User: On MLP-like protein 328 (MLP328) from Arabidopsis thaliana, an antibody Fv covers a patch of beta strands bordered by helices and a loop.

The target sequence is: MATSGTYVTEVPLKGSAEKHYKRWRSENHLFPDAIGHHIQGVTIHDGEWDSHGAIKIWNYTCDGKPEVFKERREIDDENMAVTFRGLEGHVMEQLKVYDVIFQFIQKSPDDIICKITMIWEKQNDDMPEPSNYMKFVKSLAADMDDHVLKA

The starting Fv is: VH: EVQLVQSGAEVKKPGSSVKVSCKASGGTFSSYAIGWVRQAPGQGLEWMGGIIPIFGTADYAQKFQGRVTITADESTTTAYMELSGLTSDDTAVYYCAREGDYWYGMDVWGQGTTVTVSS VL: EIVLTQSPDFQSVTPKEKVTITCRASQSIGSSLHWYQQKPDQPPKLLIKYASQSFSGVPSRFSGSGSGTDFTLTINGLEAEDAGTYYCHQSSRLPYTFGPGTKVDIK

How do they meet?

Model: Every structure and binding effect here is computed, not measured. H: and L: mark the binder's heavy and light chains, target residues have no prefix, and numbering is sequential along each chain.

In CDR-H2, H:Phe55 rests on Ile57, Val68, Lys70, Glu88 and Gly89. CDR-H3 lies around Gln40 and Asn59, while the CDR-L3 backbone hydrogen-bonds to Thr43 and Ile44. Each trial is compared with the template, the best design so far.

User: Trial 1 pairs H:S30R with L:R93S. H:Ser30 grazes His90, while L:Arg93 touches Ile44, hydrogen-bonds to the Gly47 backbone and forms a salt bridge with Glu48. What happens?

Model: The pair ranks about the same, so the template stays. H:Arg30 gains a salt bridge with Glu93, while L:Ser93 only brushes Thr43 and Ile44. The new bridge may offset the lost one.

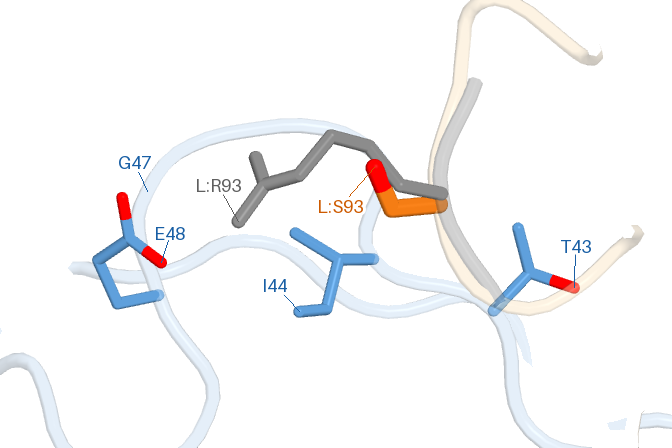
L:R93S near Ile44, Gly47 and Glu48, with the old side chain gray, the new one orange and target residues blue. Only one of the repeated predictions is pictured each time, with dashes for its possible hydrogen bonds; some don't hold up in repeat predictions, and the text doesn't count them.

User: Trial 2 combines L:R93S with H:Y104F. H:Tyr104 sits against Gly41 and Asn59, and hydrogen-bonds to Thr43 and Asn59.

Model: This ranks worse and is dropped. H:Phe104 touches Thr43 and Asn59 but has no hydroxyl to bond with them, and L:Ser93 keeps only Ile44. Lost polar contacts at either site could be responsible.

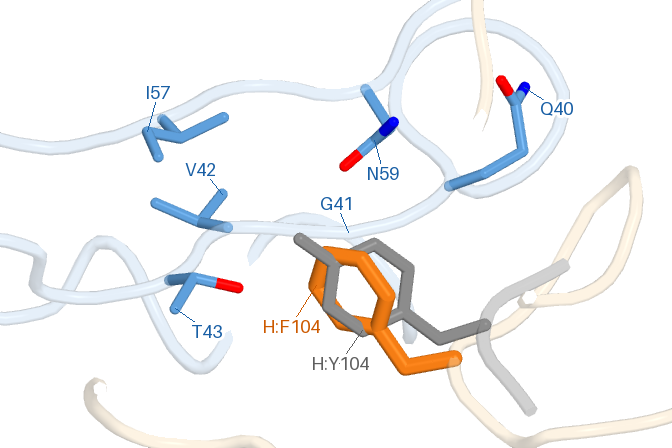
H:Y104F with Gly41, Thr43 and Asn59.

User: Trial 3 changes the same tyrosine with H:Y104L, plus L:Q53K and L:S92V. L:Gln53 skims Asp33, and L:Ser92 bonds backbone to backbone with Ile44.

Model: It probably ranks worse, and the template stands. H:Leu104 touches Gly41 and Asn59 without the tyrosine's hydrogen bonds, a plausible cost. L:Lys53 finds no lasting partner, and L:Val92 keeps the backbone bond while meeting Trp49. L:Ser31 also loses a hydrogen bond to Asp33, so the cause is uncertain.

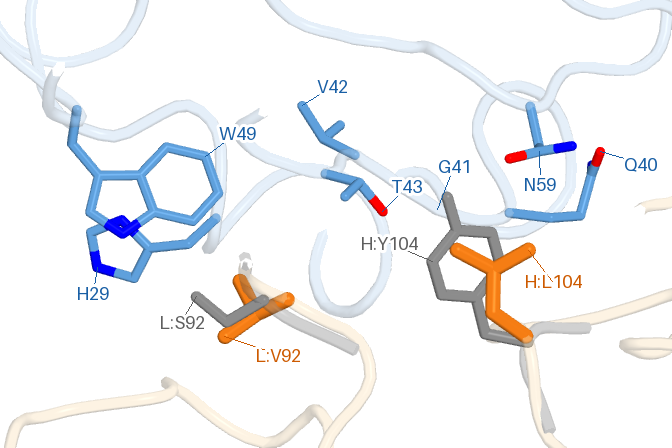
H:Y104L and L:S92V with Gly41, Thr43, Trp49 and Asn59.

User: What about trial 4, with H:Y32W, H:D59H and L:S92L? H:Tyr32 leans on Pro66, H:Asp59 hydrogen-bonds to His45, and L:Ser92 has its Ile44 bond.

Model: The design ranks far worse and is discarded. Its placement on the target is unreliable, so contacts cannot explain the result. All three side chains grow, making crowding one possibility.

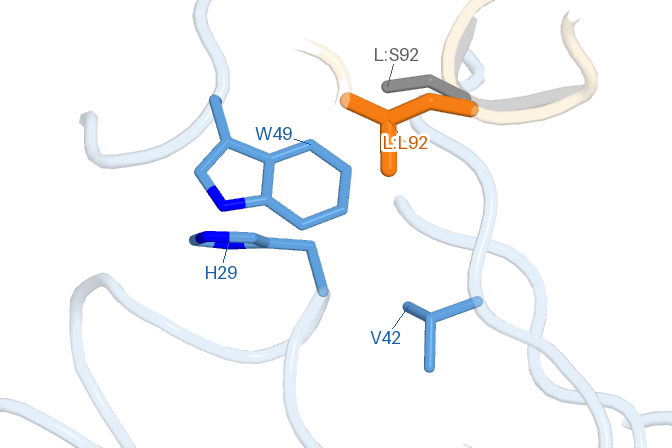
L:S92L near His29, Val42 and Trp49.

User: Trial 5 joins L:R93S to H:F55W, at the phenylalanine lying across Ile57, Val68 and their neighbors.

Model: Far worse is how this ranks, and neither mutation is kept. No dependable binding geometry emerges. Since the other designs carrying L:R93S suffer less, the likely problem is a tryptophan too bulky for this site.

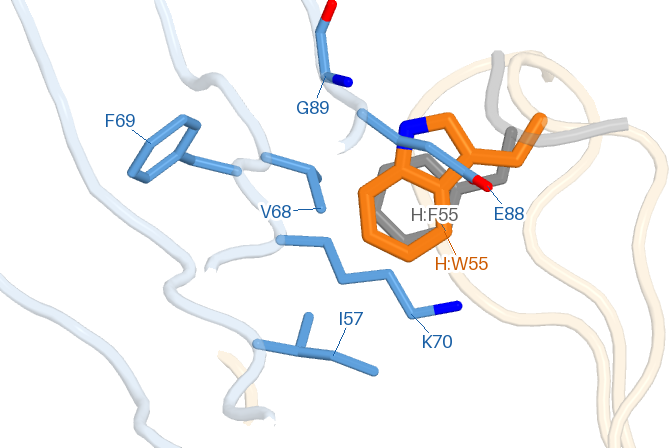
H:F55W among Ile57, Val68, Lys70, Glu88 and Gly89.

User: Trial 6 brings H:S30R, H:G35S, H:G50W, H:E99Y and L:S32Y. Apart from H:Ser30 grazing His90, none of the old residues steadily touches the target.

Model: Together they rank better and become the template. H:Arg30 pairs with Glu93, and L:Tyr32 lies against His29 and hydrogen-bonds to its backbone. H:Trp50 brushes Thr43 and Ile57, while H:Ser35 and H:Tyr99 make no consistent contact.

CDR-H3 also shifts: H:Trp103 reaches Gly41 and Thr43, and the H:Asp101 backbone bonds to Asn59. L:Ser31 lets go of Asp33, and L:Leu94 of Thr43. Wider coverage and a resettled loop may explain the gain, but no single mutation can claim it.

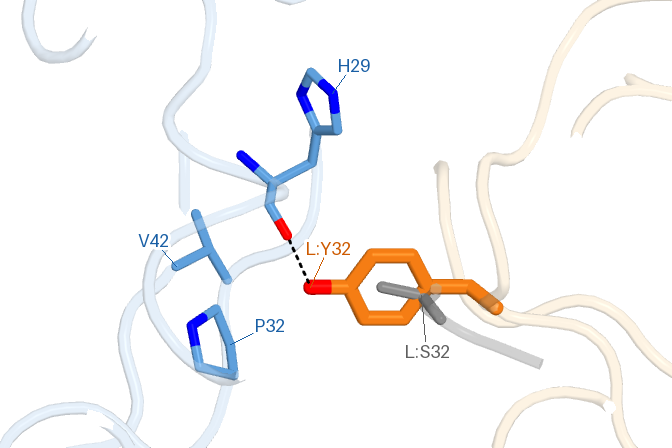
L:S32Y beside His29, Pro32 and Val42.

User: Trial 7 makes H:G27Y, H:S35G and L:S31R, all at residues with no stable target contact in this template.

Model: The ranking hardly moves, so none is carried forward. L:Arg31 forms a salt bridge with Asp33, while both heavy-chain positions stay off the target. The bond from H:Asp101 to Asn59 disappears, perhaps cancelling any benefit.

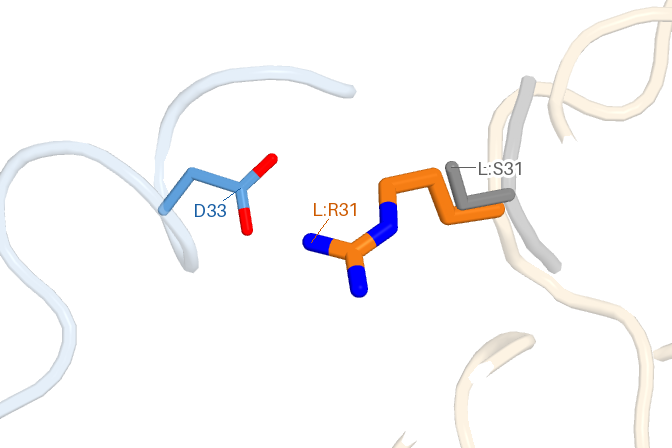
L:S31R with Asp33.

User: Trial 8 is H:S35G with H:Y99F. Neither old residue holds on to the target.

Model: It ranks about level with the template, which stays. Neither replacement engages the target, although H:Trp103 picks up Val42 and L:Tyr50 bonds to Asp33. Both removed hydroxyls appear dispensable.

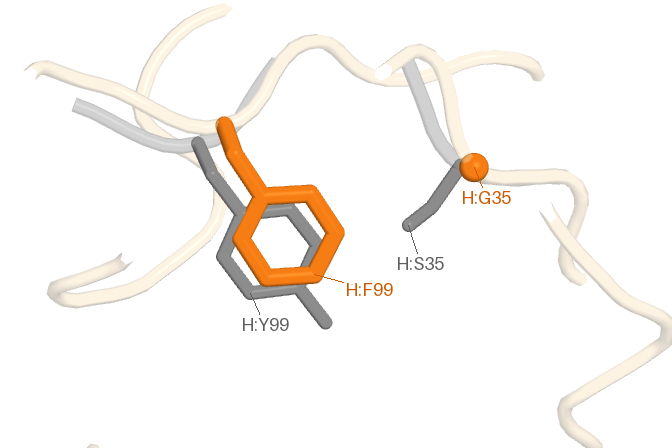
H:S35G and H:Y99F, with no target residue close enough to draw.

User: In trial 9 the mutations are H:T57D and L:L94R. H:Thr57 lightly touches Lys70 and Glu88, and L:Leu94 rests on His45 while pairing backbones with Ile44.

Model: This combination ranks far worse and is set aside. L:Arg94 keeps those contacts, adding a hydrogen bond to the His45 backbone and a salt bridge with Asp46. However, H:Asp57 puts a negative charge near Glu88, H:Phe55 loses Phe69, and H:Ser31 loses its bond to His90. Repulsion beside the CDR-H2 patch may outweigh the arginine's gains, though neither mutation is tested alone.

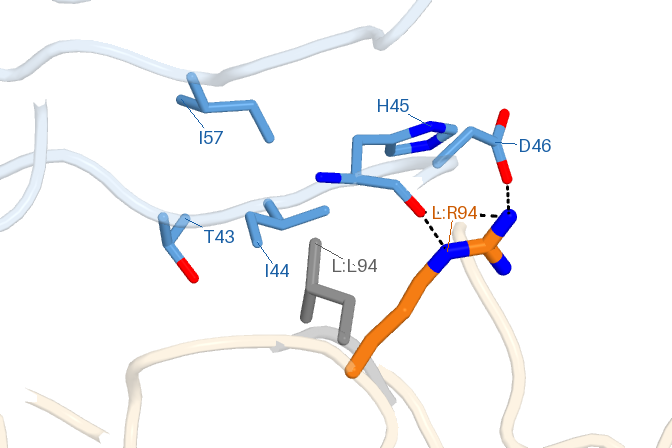
L:L94R with Ile44, His45 and Asp46.

User: Trial 10 introduces H:Y104W and L:G30Y. In this template H:Tyr104 only skims Pro32 and Gln40, and L:Gly30 has no regular partner.

Model: The result ranks better, and both mutations enter the template. H:Trp104 presses against Pro32, L:Tyr30 covers His29 and Trp49, and L:Ser92 gains a hydrogen bond to Trp49. Added aromatic surface probably fills unused space at one or both sites. Unlike the earlier phenylalanine and leucine, tryptophan enlarges H:104, although its surroundings have also changed since those trials.

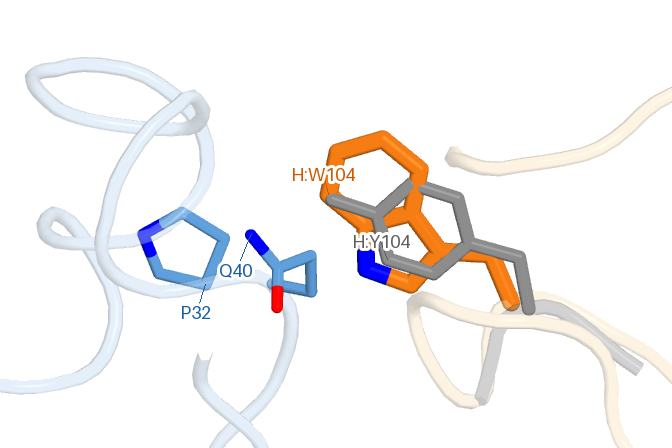
H:Y104W near Pro32 and Gln40.

User: Trial 11 takes L:S31R alone. The serine still lacks a steady contact.

Model: There is no real change in rank, and the serine stays. L:Arg31 again bridges to Asp33, while CDR-H3 contacts shuffle and H:Asp101 again loses Asn59. A salt bridge may only just repay the cost of pulling its charges out of water.

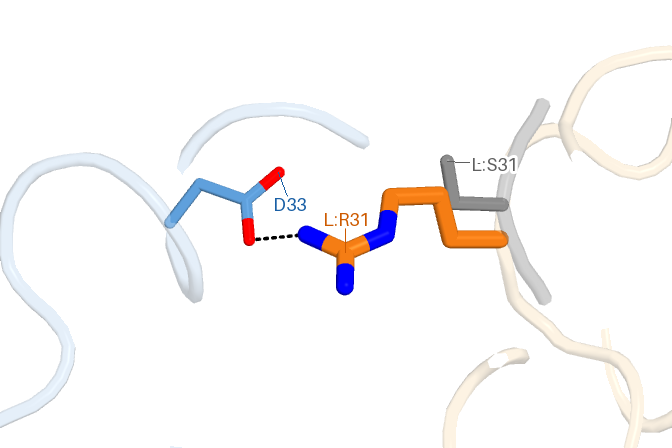
L:S31R beside Asp33.

User: Trial 12 isolates H:S35G, at a serine that stays clear of the target.

Model: It ranks much the same, leaving the template as it is. The glycine makes no contact either, and H:Trp103 gives up some strand contacts as H:Trp104 gains others. H:Ser35 seems to contribute little here.

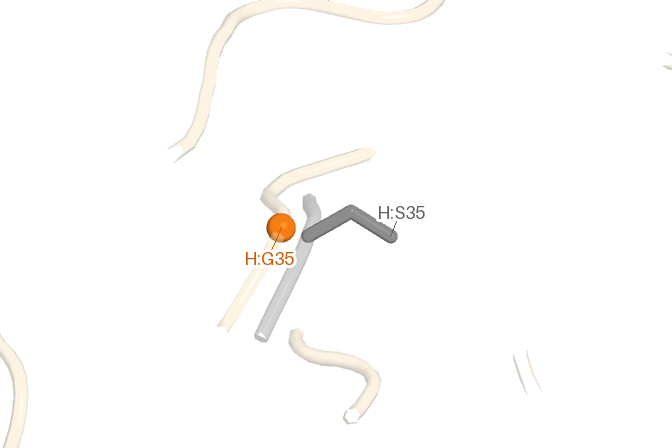
H:S35G, with no target residue near enough to show.

User: Trial 13 couples H:S31T with H:W103R. H:Ser31 hydrogen-bonds to His90, and H:Trp103 spreads over Gly41 to Thr43 and Ile57 to Asn59.

Model: By a slight margin it ranks better, and it becomes the template. H:Thr31 keeps the hydrogen bond and nestles against Pro66, Glu67 and His90. H:Arg103 touches Pro32 and bonds to its backbone, forms a salt bridge with Asp33, and pairs backbones with Gln40. H:Trp104 leaves Pro32 for Ile57 and Asn59, covering part of the vacated surface. That exchange may suit the acidic helix, but the threonine's packing could also explain the small gain.

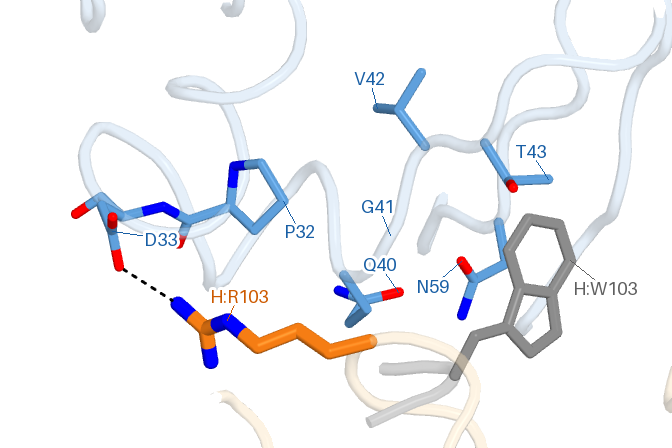
H:W103R with Pro32, Asp33, Gln40, Thr43 and Asn59.

User: Trial 14 is H:G100N, where the glycine just reaches Asn59. How does it fare?

Model: The rank is essentially unchanged, so the glycine remains. H:Asn100 likewise only brushes Asn59. H:Asp101 and H:Tyr102 gain packing, but H:Arg103 loses its Asp33 bridge and Gln40 bond, which looks like an even trade.

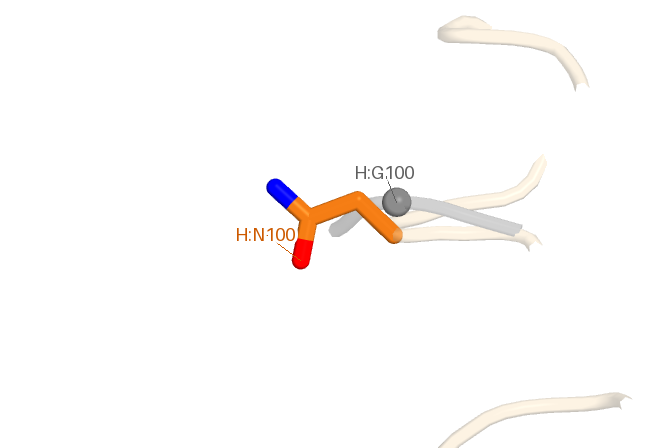
H:G100N, with no target residue within drawing range.

User: Trial 15 uses L:S31K and L:S91N. L:Ser31 has no stable partner, and the L:Ser91 backbone hydrogen-bonds to Thr43.

Model: These rank about even with the template and are not adopted. L:Lys31 bridges to Asp33, while H:Arg103 loses its bond to Pro32. L:Asn91 preserves the Thr43 bond, as expected for a contact made by the backbone.

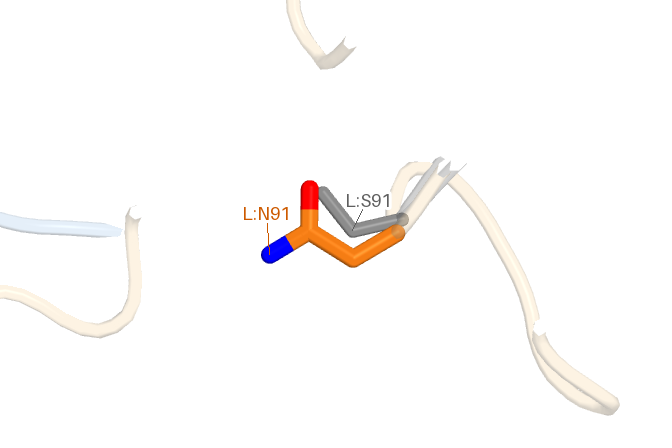
L:S91N, with no target residue close enough to appear.

User: Which design is best overall?

Model: The template from trial 13, which ranks far better than the start. It carries H:S30R, H:S31T, H:G35S, H:G50W, H:E99Y, H:W103R, H:Y104W, L:G30Y and L:S32Y.

Its sequence is: VH: EVQLVQSGAEVKKPGSSVKVSCKASGGTFRTYAISWVRQAPGQGLEWMGWIIPIFGTADYAQKFQGRVTITADESTTTAYMELSGLTSDDTAVYYCARYGDYRWGMDVWGQGTTVTVSS VL: EIVLTQSPDFQSVTPKEKVTITCRASQSIYSYLHWYQQKPDQPPKLLIKYASQSFSGVPSRFSGSGSGTDFTLTINGLEAEDAGTYYCHQSSRLPYTFGPGTKVDIK

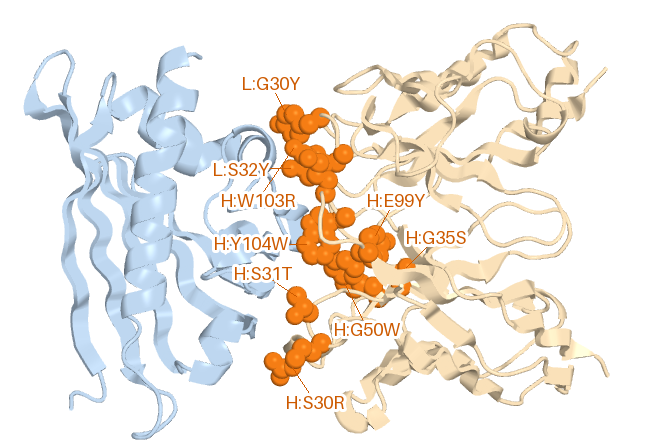
The whole final complex, with the target pale blue, the binder pale orange and side chains that differ from the start as orange spheres.

User: What does this target want from a binder?

Model: The predictions favor a hydrophobic CDR-H2, with H:Ile52 and H:Phe55 over Ile57 and Val68, and a CDR-L3 backbone bonded along Thr43 and Ile44. They also favor retaining H:Asp59 at His45 and L:Arg93 at Glu48.

Around that core, they prefer large aromatics: H:Trp104 on the strands, and L:Tyr30 and L:Tyr32 by His29. Arginines at H:30 and H:103 face Glu93 and Asp33, and a small hydroxyl side chain at H:31 meets His90. These features arrive in groups, so their individual worth is uncertain.

A positive charge at L:31 brings no predicted gain despite its salt bridge. Judging from combined mutations, the predictions argue against enlarging H:Phe55, placing an acid near Glu88, shrinking H:104 to a purely nonpolar side chain, or adding bulk at H:32, H:59 and L:92 together.